# A minibinder against a bacterial plasmid stabilization protein

Our starting design was a 91-residue minibinder that laid its first helix and its fourth strand against a mostly helical face of a bacterial plasmid stabilization protein. Every structure and outcome here was computed, not measured.

The target: MTPISILHEAEIELWEAVQFYENRCAGLGLDFEREIKAAIELIQRSPGRWPLRKDGTRRYLIHRFPYFVVYLIHKGHVWIIAFAHCRRKPGYWSGRARRAEPRRRRRRE

The starting binder: DAILVLFDIYRAVYEAIRREGPGATPEKLLREIEAAIAAAPEIKMTARPLPPDPDYDFVFELRVYDDGGRLASRYRLSFRRGGRIRIERLQ

Structure prediction before any mutation:
């Protein structure tokens, strides 16, 4: 399976969504986390399966919830940069993509 | 990834609170957390109870360590009987 990391800002969005759904209806947060877990496993198994967008990201639409997983692939490593609600402004994660993207060289300090 | 273990922990605690009802205790819930951690030995994680606060009956701190034994992240998980939850990344 391809190694995967979740950017801090994406993790915040993930837990906010889980809390939102669970606090709205008992058990719904568990349903949401199950869908996210399945999505992550599919991405790890076939990271190049979903189309590459102009901004260098790929997107996986969650079936039962209005969210996509926004990720990119760098040096054989998957970076999840957002768990994005479908009503959010497209591309709001663009600053995050730069932080997850490769640096040309590591700085020496 | 530690987030997958956190999913397992969240589910285990949630289910234990519902199963135990008034009989739920921090000690019983901590056993559920420790079992979920043990089931994923590739992730180095510890848990301890914290004092409850006015809005939550059960509060726990989780610490996740990298391969070198350094603290990588820290979480507060808060649960109220009746379903309210809060999951916070502290670090």

Along the binder's helix, I3, L6 and F7 gathered around target W15, while Y10, R11 and Y14 lay against target L30. On the strands, binder I87 also met W15, and binder Y75 and R89 made polar contacts with target E11.

## The middle of the helix and the neighbouring strand

The first variant combined F7->Y and R89->H. Binder F7 had nestled among target L14, W15, E33, I36 and K37, and R89 had touched target H8 and formed a salt bridge with E11. The predicted interaction was greatly weakened, and no reliable pose emerged. Burying a hydroxyl or losing the charge pair could have been responsible.

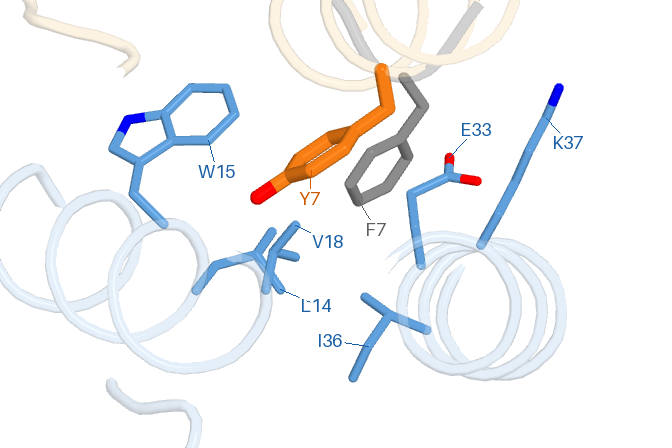
F7->Y, with the old side chain gray, the new one orange, and target residues including L14, W15 and I36 blue. Dashes in these pictures mark polar contacts in a single prediction; the text goes by what most predictions agree on, which may be fewer bonds.

Next came F7->H, in that same pocket, with R86->S, whose arginine had only grazed target Q19. Under these edits, the modelled affinity fell sharply. Again the binder could not be placed with confidence. Both failures suggested a pocket unsuited to polar rings, though neither isolated position 7.

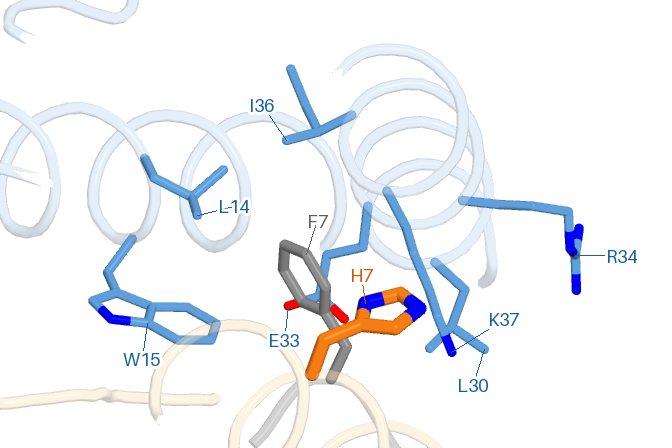
F7->H among target L14, W15, E33, I36 and K37.

Then D1->I was paired with I87->Y. Binder D1 had skimmed target I4, S5 and I6, while I87 had rested on target W15. The computed verdict was impairment. I1 settled on target I6 and Y87 kept the old contacts, but binder I85 lost a backbone hydrogen bond to target N23. Perhaps the larger ring displaced the strand.

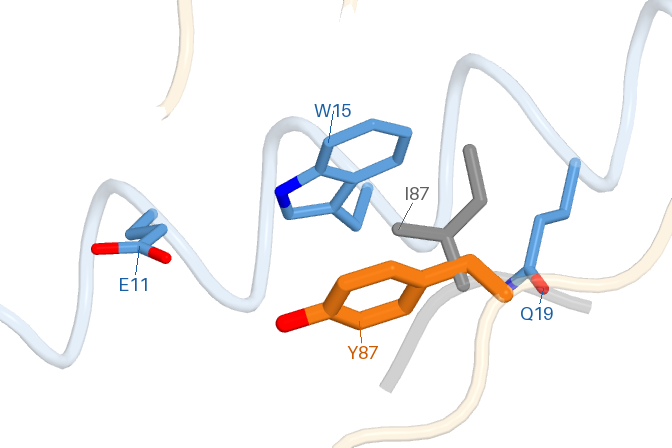
I87->Y beside target E11, W15 and Q19.

## A loop and the far end of the helix

G23->R changed a binder loop residue with no lasting target contact. Predicted recognition was about as good as before. The arginine found no partner either, and the starting design remained the running best.

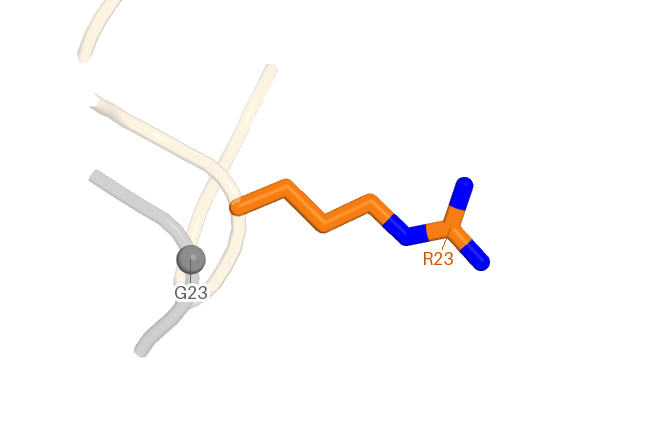
G23->R, with no target residue near enough to draw.

Y14->R replaced a tyrosine that lay against target E22 and L30 and hydrogen-bonded to E22 and the G27 backbone. The modelled interaction was weakened. R14 kept touching L30 and formed a salt bridge with E22, but lost the bond to G27. That charge pair may not have repaid the cost of ordering a long, flexible side chain.

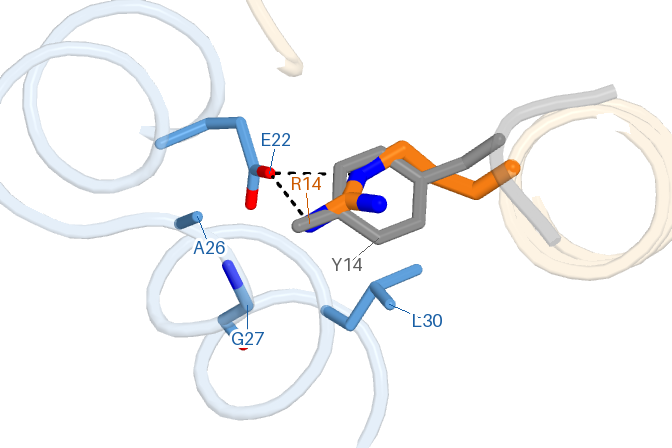
Y14->R near target E22, G27 and L30.

## The N-terminus and the helix face

Another variant joined D1->M with R11->Q. Binder D1 had hardly reached the target strand, and R11 had leaned on target L30. The predicted affinity rose, making this the running best. M1 lay against target I4, I6 and I40, Q11 kept L30, and binder Y14 lost its hydrogen bond to target E22. Covering a greasy patch with methionine plausibly helped, although the edits were not separated.

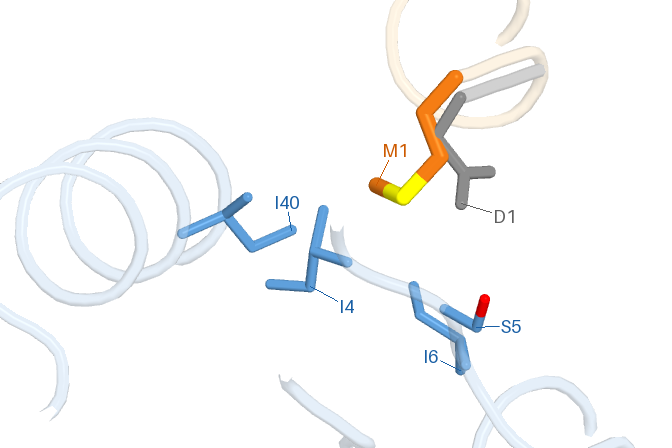
D1->M beside target I4, S5, I6 and I40.

On that background, Y10->F removed a hydroxyl bonded to target E22, from a ring that also touched V18, G29, L30 and E33. The computed verdict was improvement, and the edit was carried forward. F10 still met V18, E22, L30 and E33, without the hydrogen bond. Possibly, stripping water from the hydroxyl had cost more than its bond returned.

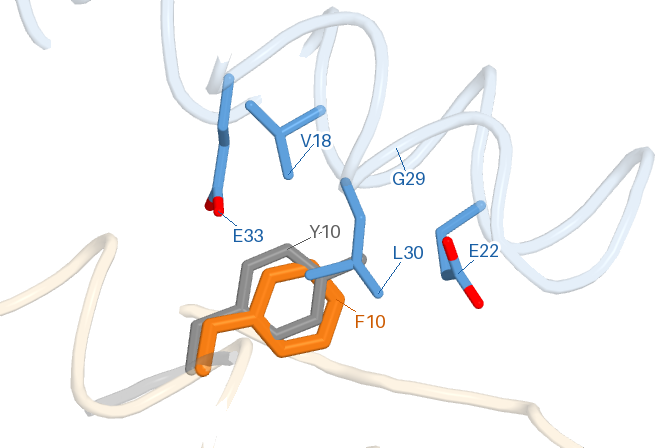
Y10->F among target V18, E22, L30 and E33.

I3->N altered a side chain tucked against target I6, E11, L14 and W15. Predicted recognition was far poorer. N3 kept I6 and hydrogen-bonded to E11, but let go of L14 and W15. This site apparently needed nonpolar surface more than another polar bond.

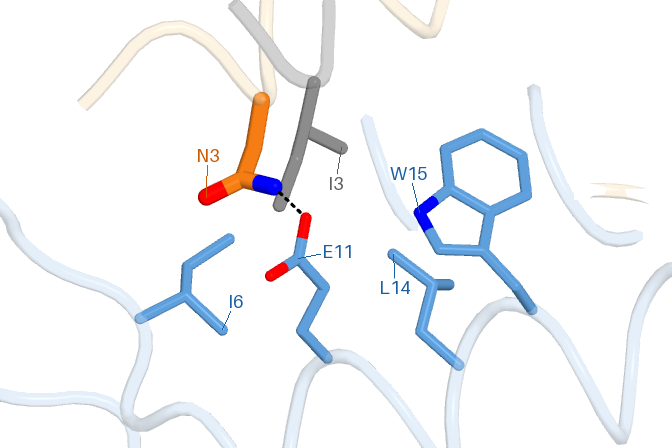
I3->N among target I6, E11, L14 and W15.

## The fourth strand and the surroundings of target W15

I85->H and I87->V arrived together. Binder I85 had touched target Q19 and E22, and I87 had touched W15 and Q19, with backbone hydrogen bonds to N23 and Q19 respectively. The modelled interaction was strengthened, giving a new running best. Those bonds disappeared, but H85 met target E22, G29 and L30 and hydrogen-bonded to E33, while V87 stayed on W15. The strand seemed to have found a better seat, through either edit or both.

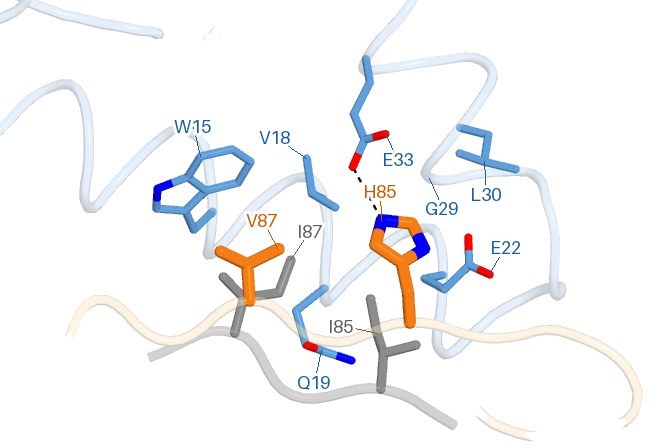
I85->H and I87->V facing target W15, Q19, E22, L30 and E33.

Then came L6->F with R86->S, where binder L6 had rested on target W15 and R86 on target Q19. The expected affinity dropped steeply. F6 still met W15, and S86 hydrogen-bonded to Q19, so the contacts did not readily explain the loss. Crowding at W15 was one possibility, but R86->S had now appeared in two large setbacks.

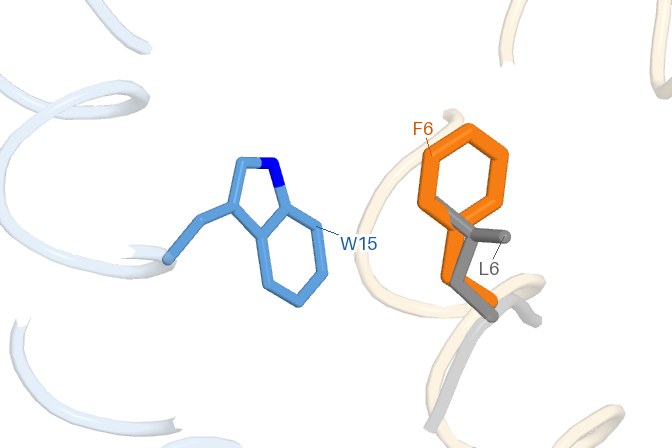
L6->F beside target W15.

I3->V shortened the residue lying on target I6, E11, L14 and W15, while D8->Q replaced the salt-bridge partner of target K37. The computed verdict was essentially no change, and neither edit was kept. V3 held the same neighbours, and Q8 had no stable partner. This fitted a need for nonpolar character at position 3, and hinted that the salt bridge was dispensable.

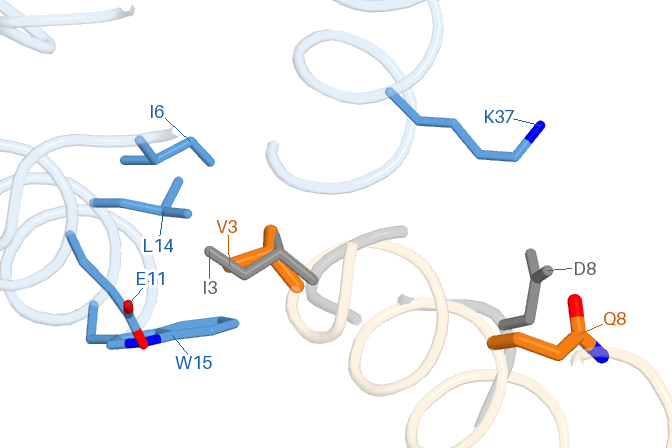
I3->V and D8->Q with target I6, E11, L14, W15 and K37.

## The loops and the rim

G23->R was tried again on the running best, where the glycine still made no regular contact. Predicted recognition stayed about level. The arginine did not engage the target, presumably lying too far away, and was not retained.

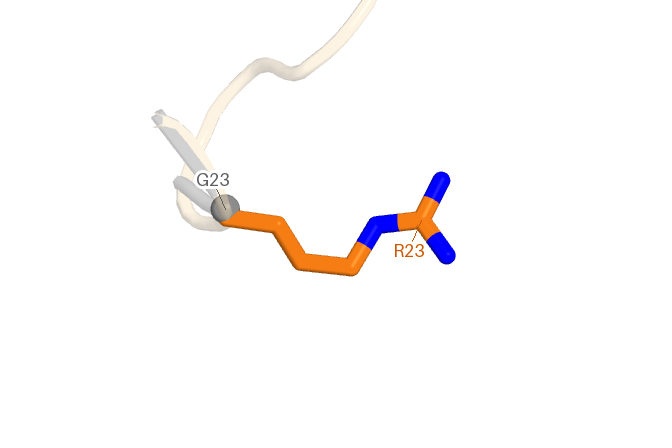
G23->R, without any target residue close enough to show.

L4->V trimmed a binder residue touching target K37 and I40. The modelled interaction was preserved, and the running best kept its leucine. V4 reached only K37, suggesting that this contact with I40 contributed little.

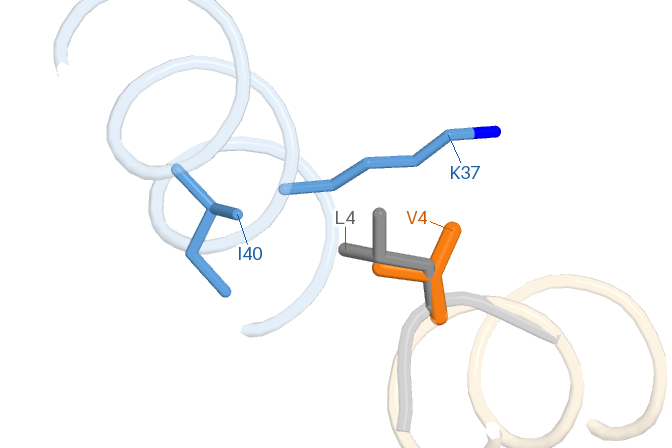
L4->V near target K37 and I40.

E15->D was paired with G82->D. Binder E15 had no consistent partner, and G82 just brushed target A26. The predicted affinity moved upward, and both edits joined the running best. Neither aspartate gained a contact, although binder H85 acquired a hydrogen bond to target E22 and binder Y14 left target G27. The effect may have been indirect, but its cause remained unclear.

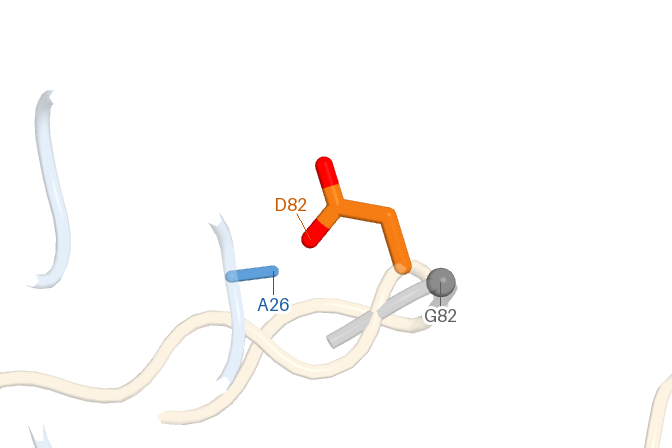
G82->D near target A26.

Y14->S came with D55->E. By now binder Y14 touched only target L30, and D55 made no persistent contact. The computed verdict was no real change, so neither was adopted. S14 still reached L30 and E55 stayed unengaged, suggesting that the ring was no longer needed.

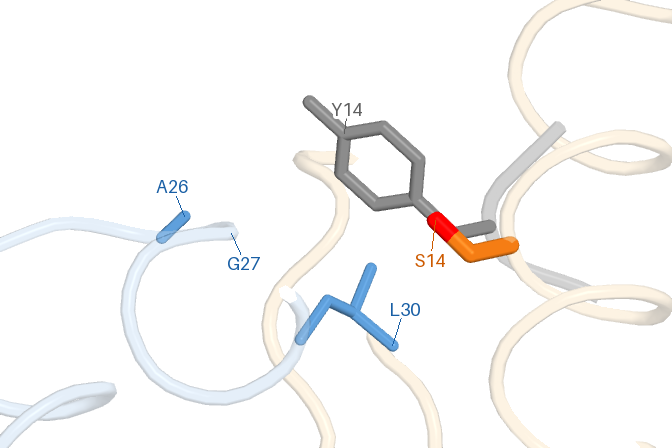
Y14->S near target A26, G27 and L30.

Y14->S was also combined with S73->A, removing the same ring from target L30 and changing a serine with no regular target partner. Predicted recognition remained intact, and the running best stood. S14 now merely grazed L30, and A73 gained nothing, which again implied that position 14 carried little load here.

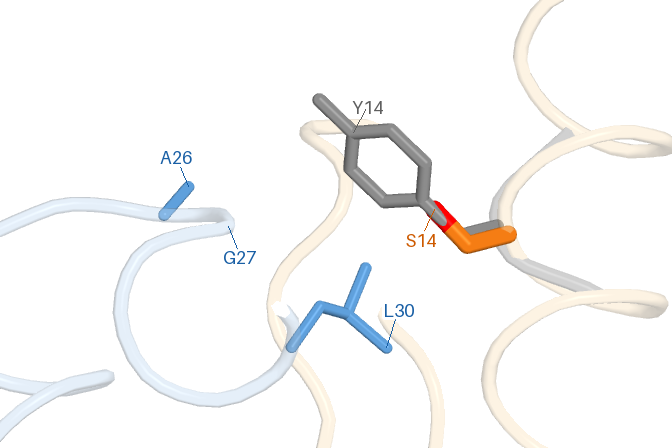
Y14->S alongside target A26, G27 and L30.

## The whole interface

The overall best design carried D1->M, Y10->F, R11->Q, E15->D, G82->D, I85->H and I87->V. It was predicted to bind far better than the start, with a confidently modelled interface.

Its sequence: MAILVLFDIFQAVYDAIRREGPGATPEKLLREIEAAIAAAPEIKMTARPLPPDPDYDFVFELRVYDDGGRLASRYRLSFRRDGRHRVERLQ

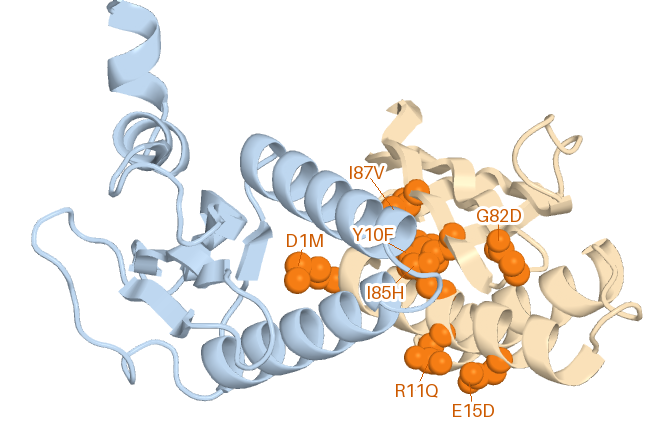
The final complex, with the target pale blue, the binder pale orange, and side chains that differ from the start as orange spheres.

So what did this target want? The predictions favored a nonpolar core around target L14 and W15, with phenylalanine at binder position 7, isoleucine or valine at 3, leucine at 6 and valine at 87, and they preferred phenylalanine to tyrosine at 10. Paired edits also supported methionine at 1, over the target's isoleucine patch, and histidine at 85, bonding to target E22 and E33. Binder Y75 and R89 remained the polar partners of target E11, while positions 4, 8 and 23 looked tolerant.

The predictions disfavored asparagine at 3 and arginine at 14, although serine at 14 was later tolerated. Less certainly, since these came in pairs, they argued against polar rings at 7, bulky aromatics at 6 or 87, and giving up the arginines at 86 and 89.